# Mutating a nanobody against a BrnT family toxin

The target is a BrnT family toxin from Hyphomicrobiales: MRSPRFTWDPAKNRLNLAKHGIAFEDVVSMFDGPRAERQDDRFDYGEIRNVAIGLANGHETTVIYTVNDDGQIRIISAWRSIEG

The starting nanobody, numbered sequentially along the chain: QVQLQESGGGLVQAGGSLRLSCAASERIERLFAIGWFRQGPGKEREFAAAISFILDRTYYADSVKGRFTISRDNDKNTVYLQMNSLKPDDTAVYYCAAADLGSGYSPLEEEGYGYWGQGTQVTVSS

Co-folded model of the target and the binder:
């Protein structure tokens, strides 16, 4: 069975939708287009955390994610870069 | 571990201005964000403004947009909150807080801030 390209915690997805109006399903397309990416120089997080800034459904969106051992993108949180 | 110290609070007349400072014990550019939260009399603590160093973005609550400006001075490890056109409803204890990326919360979310200052009182008289 092939692993999906994206994964996430369903509870975090629900909270993110309630708090930010963004479901993680709606940000996956950002990874197929142009985006700015950042990685912080963390002291010791136990995993590498990444930031992407790009367009999701026509809105500039920030996504926090990591890449697991299988190469899957695990989405942690997402919010519009400009809210209001 | 980050230690934060706020300063610059005080009493000001409505329509006036104050600048708050948040001095950090380490290089702020290594943090995900520094944010300002405020708690008015009888109210829940609420987000006011934040700057994310990794995202190079600023964020403002709707109630302060256009009146407050957050900025930084990396050489001094300090974040500033310039508060203009102050209203009595801005009366609160103002806290600065710091977040790292490991939290996974947005800069608007109090839950991602693990290090907090002790607060500085701002009182706006009519």
């Amino acid at each position: 069975m092939r692993s999906p390209r994206f994964t996430w915690d369903p509870a975090k997805n629900r909270l993110n939708l309630a708090k930010h109006g963004i479901a993680f399903e709606d940000v996956v397309s950002m990874f197929d287009g142009p985006r700015a990416e950042r990685q912080d120089d963390r002291f010791d997080y136990g995993e590498i955390r990444n930031v992407a800034i790009g367009l999701a459904n026509g809105h500039e969106t920030t996504v926090i994610y990591t890449v697991n051992d299988d190469g899957q993108i695990r989405i942690i949180s997402a919010w519009r870069s400009i809210e209001g | 571990q980050v230690q934060l110290q706020e300063s610059g609070g005080g009493l000001v007349q409505a329509g006036g201005s104050l600048r708050l400072s948040c001095a950090a014990s380490e290089r702020i550019e290594r943090l995900f964000a520094i944010g300002w939260f405020r708690q008015g009399p009888g109210k829940e603590r609420e987000f006011a403004a934040a700057i994310s160093f990794i995202l190079d973005r600023t964020y403002y609550a709707d109630s302060v947009k256009g009146r407050f400006t957050i900025s930084r001075d990396n050489d001094k490890n300090t974040v500033y909150l310039q508060m203009n056109s102050l209203k009595p409803d801005d009366t609160a204890v103002y806290y600065c807080a710091a977040a790292d990326l490991g939290s996974g919360y947005s800069p608007l979310e109090e839950e991602g801030y693990g290090y907090w200052g002790q607060g500085t009182q701002v009182t706006v008289s009519s």

All structures and binding effects here were computed, not measured.

## F32Y and Y59I

The verdict on F32Y with Y59I was a predicted weakening of binding, so the starting design remained the running best. The nanobody's Phe32, in CDR1, had rested against the target's Trp79, while Tyr59, in CDR2, only grazed the target's Trp79 and Ser81. The mutant could not be placed reliably. A hydroxyl at 32 may be awkward on a nonpolar surface, but Ile59 could also be responsible.

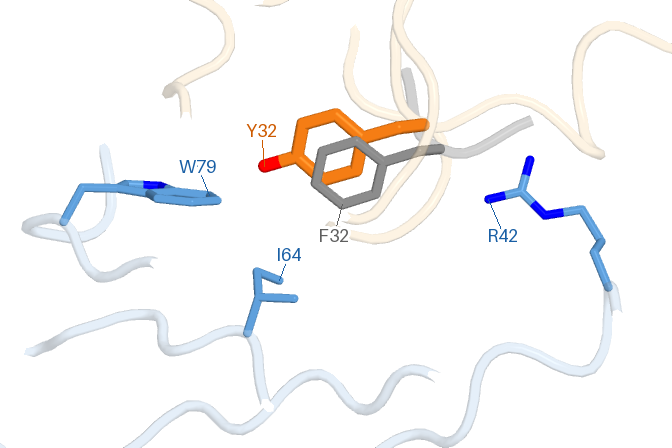
F32Y near the target's Arg42, Ile64 and Trp79, with the old side chain gray, the new one orange and target residues blue. Here and below, any dashes link polar atoms that lie close in one sampled model; a bond that most other predictions lack is treated as absent in the text.

## D100L and S106A

With D100L and S106A, both in CDR3, engagement with the target likely faded. Asp100 had lain against the target's Tyr45, and Ser106 against its Trp79. Both replacements removed hydrogen-bonding groups, though without a dependable model the cause stayed open.

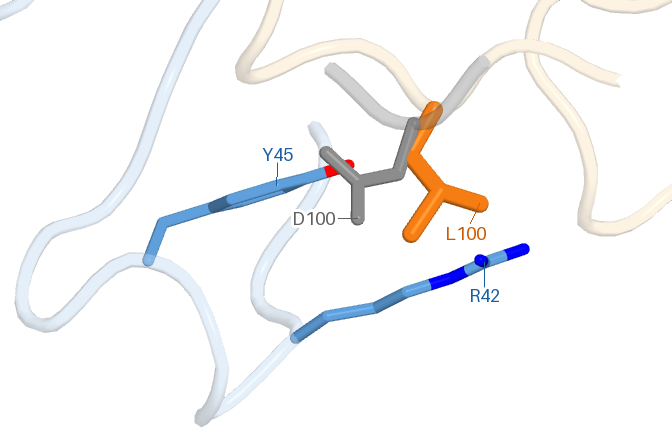
D100L beside the target's Arg42 and Tyr45.

## Y105T and S106L

The Y105T/S106L mutant was predicted to underperform the running best. In CDR3, Tyr105 had brushed the target's Trp79, and Ser106 sat against it. The mutations removed a ring and added aliphatic bulk next door, leaving the binding mode uncertain.

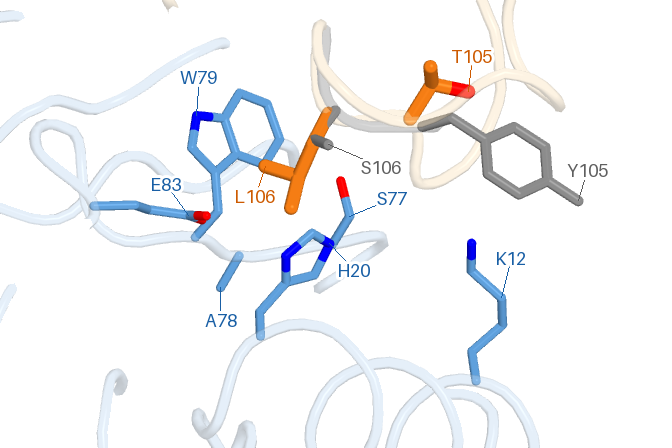
S106L and Y105T, laid onto the earlier pose, near the target's His20, Ser77, Trp79 and Glu83.

## F32Y and I54V

F32Y with I54V came out as destabilizing for predicted binding. Ile54, in CDR2, had leaned on the target's Arg38 and Asp40, with a backbone hydrogen bond to Arg38. Valine offers less surface for that packing, while Tyr32 again put a hydroxyl on the ring that had met the target's Trp79. No trustworthy pose emerged.

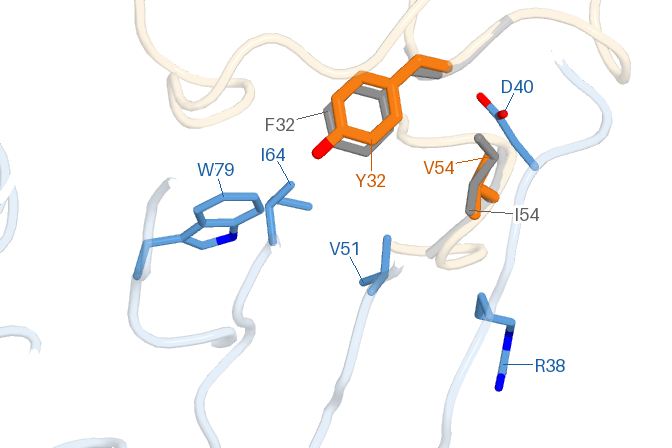
I54V and F32Y, laid onto the earlier pose, with the target's Arg38, Asp40, Val51 and Trp79.

## Y59P and L101Q

Binding likely weakened with Y59P and L101Q. Leu101, in CDR3, had nestled among the target's Asp40, Arg49 and Val51, where a polar amide may be a poor substitute for hydrocarbon. Tyr59 made only glancing contacts, but proline could have distorted its backbone. The modelled complex was too uncertain to check either idea.

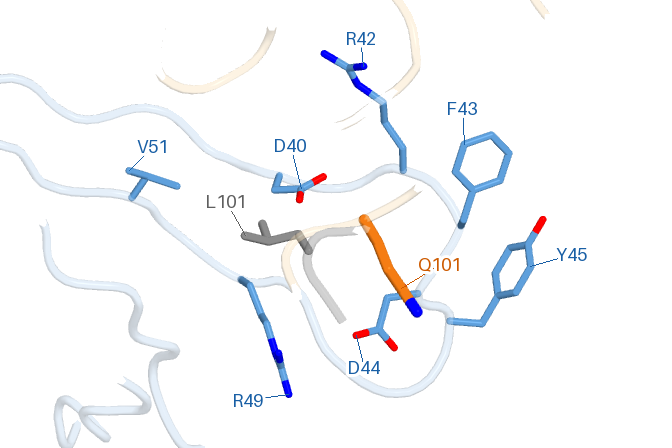
L101Q near the target's Asp40, Tyr45, Arg49 and Val51.

## S103G and S106T

Assessed together, S103G and S106T fell below the running best in predicted binding. Ser103, in CDR3, had only skimmed the target's Arg49. Glycine adds flexibility, and threonine adds a branch to the side chain facing the target's Trp79, but the mutant's position was too doubtful to show whether either mattered.

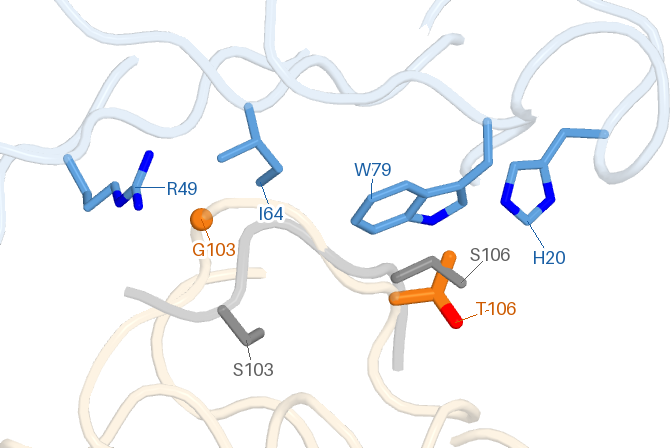
S106T and S103G with the target's His20, Arg49, Ile64 and Trp79.

## S103L and S106T

The computed verdict on S103L with S106T was also weaker binding. This time the serine near the target's Arg49 grew instead of shrinking, and again no clear pose resulted. Thr106, by the target's Trp79, was common to both mutants and therefore a suspect, though it was never tested alone.

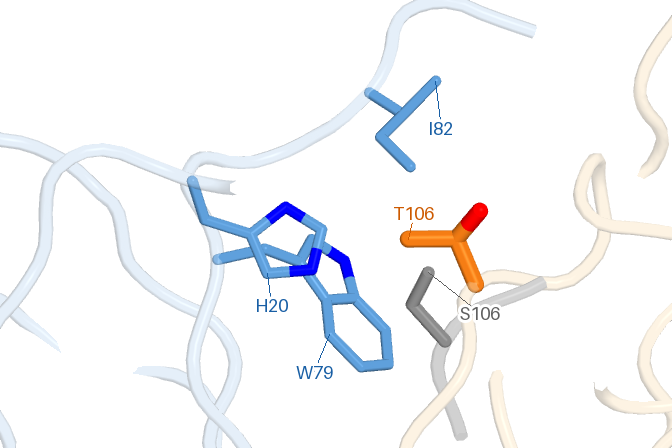
S106T near the target's His20, Trp79 and Ile82.

## D100S and S106H

With D100S and S106H, predicted engagement intensified greatly, and this mutant became the running best. Where Asp100 had simply touched the target's Tyr45, Ser100 hydrogen-bonded to it. Dropping a negative charge near the target's Asp40 and Asp44 may also have helped. His106 kept the contact with the target's Trp79 and reached its Glu83, both touching it and hydrogen-bonding to its backbone. A ring with polar nitrogens can do both jobs.

The pose shifted too. The nanobody's Glu26 gained a salt bridge to the target's Arg42, and Arg57 traded its salt bridge with the target's Glu60 for hydrogen bonds to the backbone of Ser81 and Ile82. The nanobody's Pro107 lost its packing against the target's Trp79, and Glu109 its hydrogen bond to the target's His20. The credit belongs to the pair of mutations.

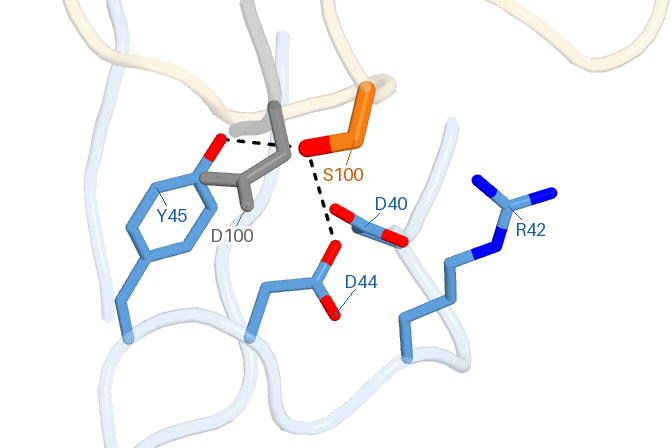
D100S among the target's Asp40, Arg42, Asp44 and Tyr45.

## R57Q and L101F

R57Q with L101F was predicted to underperform the running best by a wide margin. Arg57, in CDR2, had lain along the target's Ile82 and bonded to the backbone there and at Ser81. The shorter Gln57 kept only the Ser81 bond.

Leu101 had contacted the target's Arg38 and Asp40. Phe101 spread across Gln39, Asp40, Arg49, Asn50 and Val51, its backbone bond moving from Asp40 to Tyr45. The nanobody's His106 also lost its bond to the target's Glu83. Broader packing apparently could not make up for a looser hold on the target's tail.

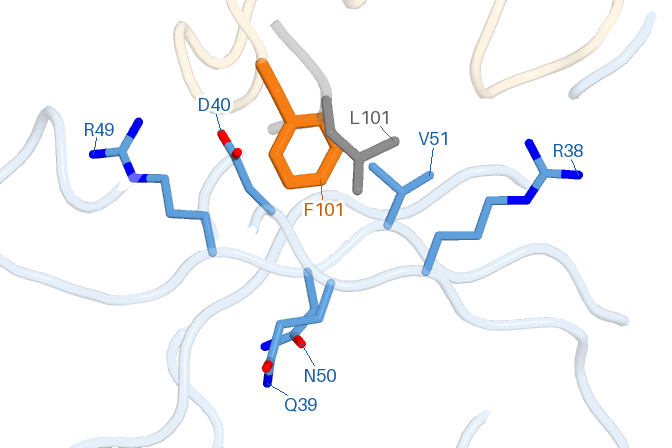
L101F among the target's Arg38, Gln39, Asp40, Arg49, Asn50 and Val51.

## G104S and Y115Q

G104S with Y115Q, both in CDR3, was strongly destabilizing for modelled binding. Ser104 kept glycine's backbone hydrogen bond to the target's Ser77 and added contact with its Ile76. Gln115, however, lost tyrosine's hydrogen bond to the target's Asp44 and found no steady partner. The salt bridge from Glu26 to the target's Arg42 and the contact of Phe32 with the target's Trp79 also disappeared, suggesting that the disturbance spread.

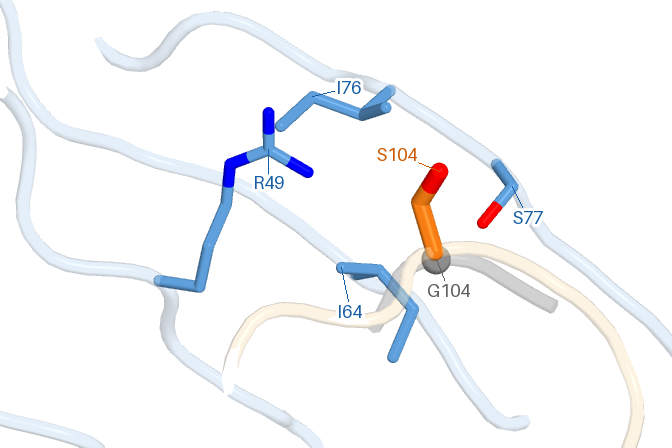
G104S near the target's Arg49, Ile64, Ile76 and Ser77.

## A99L and Y105F

Engagement likely strengthened with A99L and Y105F, and both were carried into the running best. Their own CDR3 contacts hardly explained it. Neither alanine nor leucine at 99 touched the target steadily, and Phe105 only brushed the target's Trp79, as tyrosine had, along with Lys19.

Elsewhere, the nanobody's Phe32 gained contact with the target's Val51 and Thr62, Leu55 drew away from that threonine, and the Gly102 backbone bonded to the target's Tyr45. The mutations may have acted by adjusting how the loops sat.

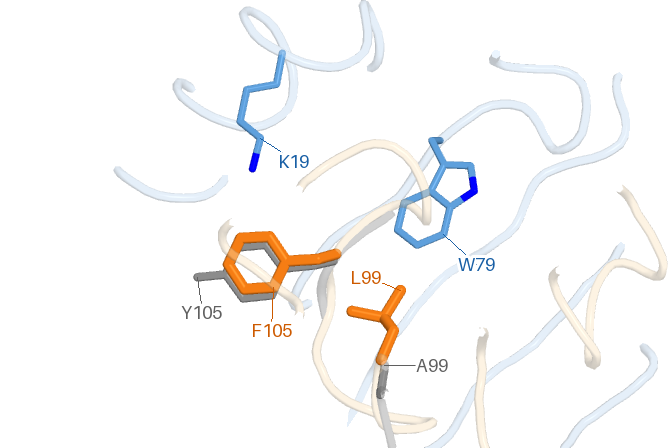
Y105F and A99L, with the target's Lys19 and Trp79.

## F32Y and G104T

The F32Y/G104T mutant fell far short of the running best in predicted binding. Phe32 had been seated on the target's Val51, Thr62 and Trp79, and the Gly104 backbone bonded to its Ser77. Either a hydroxyl on that largely nonpolar patch or a branched residue in place of glycine could have spoiled the fit. No credible pose was available to tell.

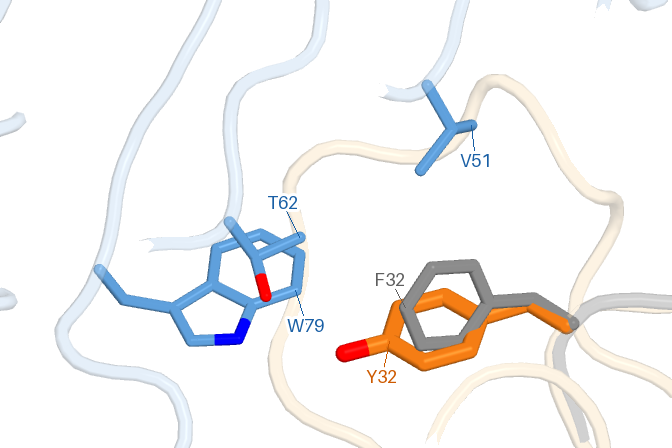
F32Y, laid onto the earlier pose, by the target's Val51, Thr62 and Trp79.

## L31F and L101I

L31F with L101I was stabilizing for predicted binding, and this mutant took over as the running best. In CDR1, Leu31 had touched the target's Phe43, whereas Phe31 lay against its Arg42, a reasonable partner for an aromatic face. Ile101 kept leucine's contacts with the target's Asp40 and Val51 and added Arg38. The nanobody's Ile54 also replaced Phe32 against the target's Val51. Isoleucine may suit site 101 by staying nonpolar and compact, although Phe31 could equally account for the gain.

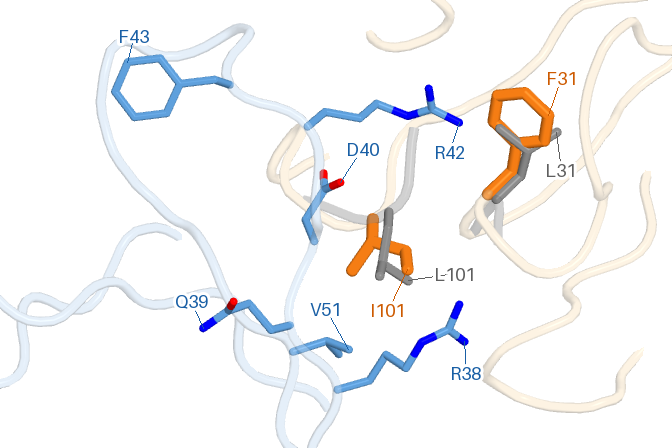
L101I and L31F near the target's Arg38, Asp40, Arg42, Phe43 and Val51.

## G104L and L108F

Predicted engagement faded sharply with G104L and L108F. Leu108, in CDR3, had scarcely reached the target's Gly84, while Gly104 came close enough to bond its backbone to the target's Ser77. The mutant could not be positioned with any certainty. Taken with the serine and threonine mutants, this suggested that site 104 needs glycine's small size or backbone freedom.

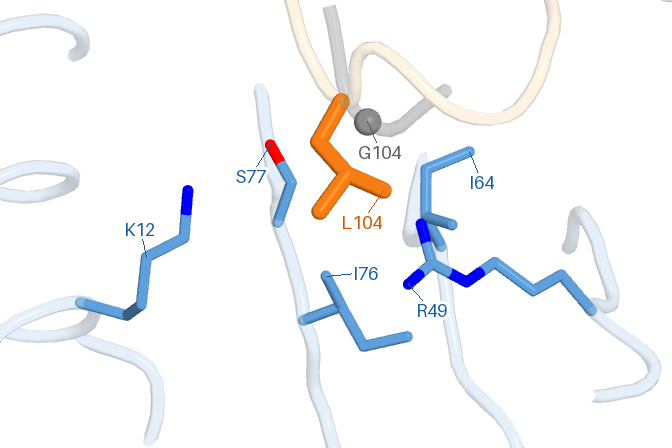
G104L near the target's Lys12, Arg49, Ile64, Ile76 and Ser77.

## L55I and S100M

L55I with S100M was predicted to bind less well than the running best. Leu55, in CDR2, had pressed against the target's Ile53. Ile55 only skimmed it, along with Thr62, Trp79 and Ser81, perhaps because its branch lies closer to the backbone. Ser100 by then made only light contacts around the target's Asp44 and Tyr45. Met100 settled against the target's Arg42, but the pair still lost ground.

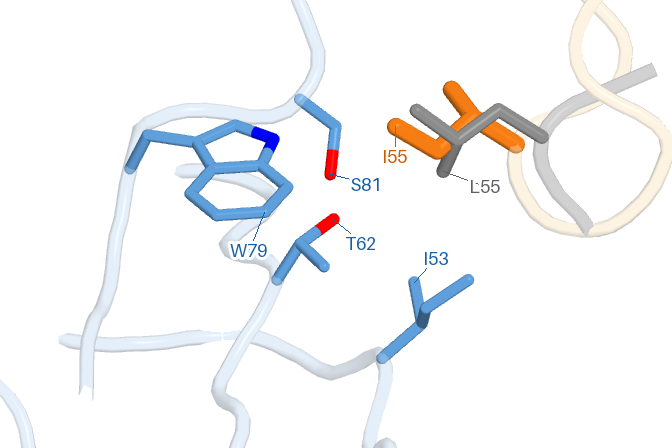
L55I near the target's Ile53, Thr62, Trp79 and Ser81.

## S103Q and Y115L

The verdict on S103Q with Y115L was a large predicted loss of binding. The backbone hydrogen bond from position 103 moved from the target's Tyr45 to its Lys12, suggesting a displaced loop. Leu115, with no polar side-chain group, lost tyrosine's bond to the target's Asp44. The nanobody's Ile101 gained contacts, but Glu29 lost its bond to the target's Arg38, and Arg57 its bond to the target's Glu83.

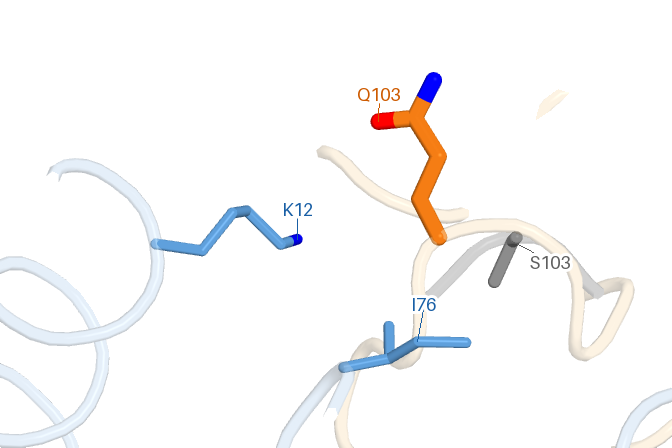
S103Q, with the old binder laid onto the new pose, near the target's Lys12 and Ile76.

## L55G and H106M

With L55G and H106M, engagement likely dropped steeply. Gly55 had no side chain to cover the target's Ile53. Met106 touched the target's His20, Trp79 and Ile82, but lacked histidine's hydrogen bond to the Glu83 backbone. The nanobody's Arg57 also let go of the target's Ser81 and Ile82 backbone. Nonpolar contact alone seemed a poor way to hold this tail.

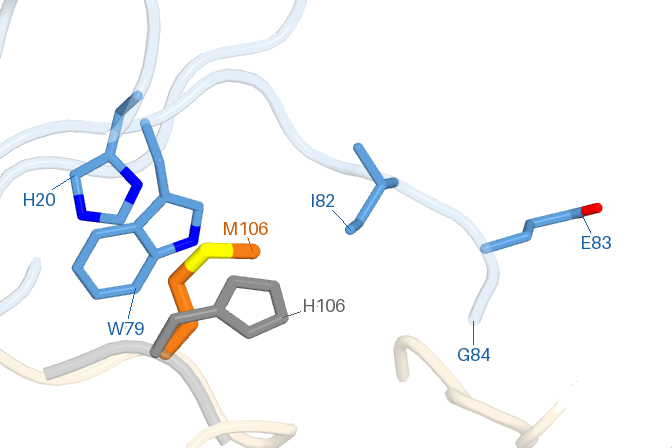
H106M among the target's His20, Trp79, Ile82, Glu83 and Gly84.

## R57P and P107S

Assessed together, R57P and P107S trailed far behind the running best in predicted binding. Arg57 had been hydrogen-bonding along the target's backbone from Ser81 to Gly84, which proline cannot reproduce. Pro107 only grazed the target's Trp79, though it may have stiffened CDR3. No reliable complex was obtained, so both explanations remained tentative.

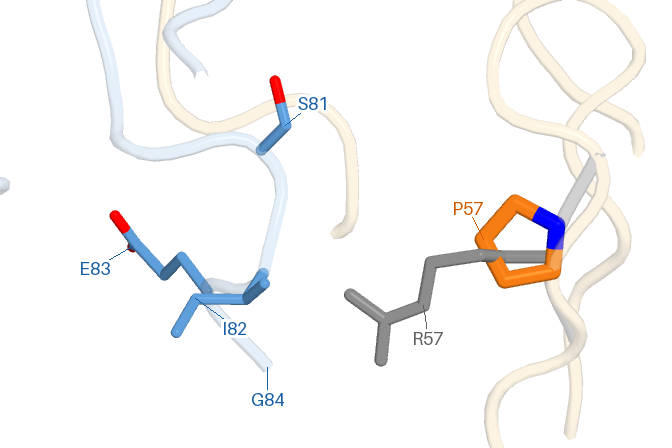
R57P, laid onto the earlier pose, beside the target's Ser81, Ile82, Glu83 and Gly84.

## What this target wants from a binder

The best design overall carried L31F, A99L, D100S, L101I, Y105F and S106H. It had a confidently modelled interface and was predicted to bind far better than the start.

Its sequence: QVQLQESGGGLVQAGGSLRLSCAASERIERFFAIGWFRQGPGKEREFAAAISFILDRTYYADSVKGRFTISRDNDKNTVYLQMNSLKPDDTAVYYCAALSIGSGFHPLEEEGYGYWGQGTQVTVSS

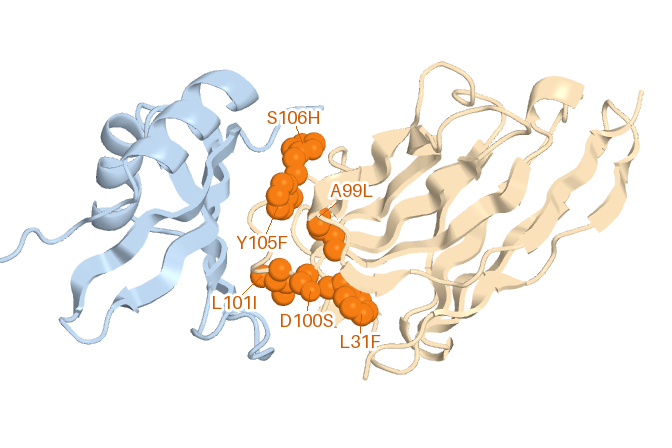
The whole final complex, with the target pale blue, the binder pale orange and the side chains that differ from the start as orange spheres.

Because mutations came in pairs, each single-position preference is an inference. The predictions favor holding the target's Ser81 to Gly84 backbone with hydrogen-bonding side chains, here the nanobody's Arg57 and His106. They also favor nonpolar cover for the target's strands: Phe32 on Thr62 and Trp79, Leu55 on Ile53, and Ile54 and Ile101 on Arg38 and Val51.

In CDR3, they favor a small, neutral Ser100 and keeping Gly102, Ser103 and Gly104, whose backbones bonded to the target's Asp40, Tyr45, Arg49 and Ser77. Leu99 and Phe105 may help indirectly. Around the edges, the nanobody's Phe31 and Glu26 met the target's Arg42, Tyr115 bonded to its Asp44, and salt bridges joined Arg30 to its Asp41 and Glu109 to its Lys19.

The predictions argue against tyrosine at the nanobody's position 32, any side chain at 104, aliphatic residues at 106, glutamine or phenylalanine at 101, and replacing Leu55, Arg57 or Tyr115. Extra packing generally did not pay when established hydrogen bonds were lost with it.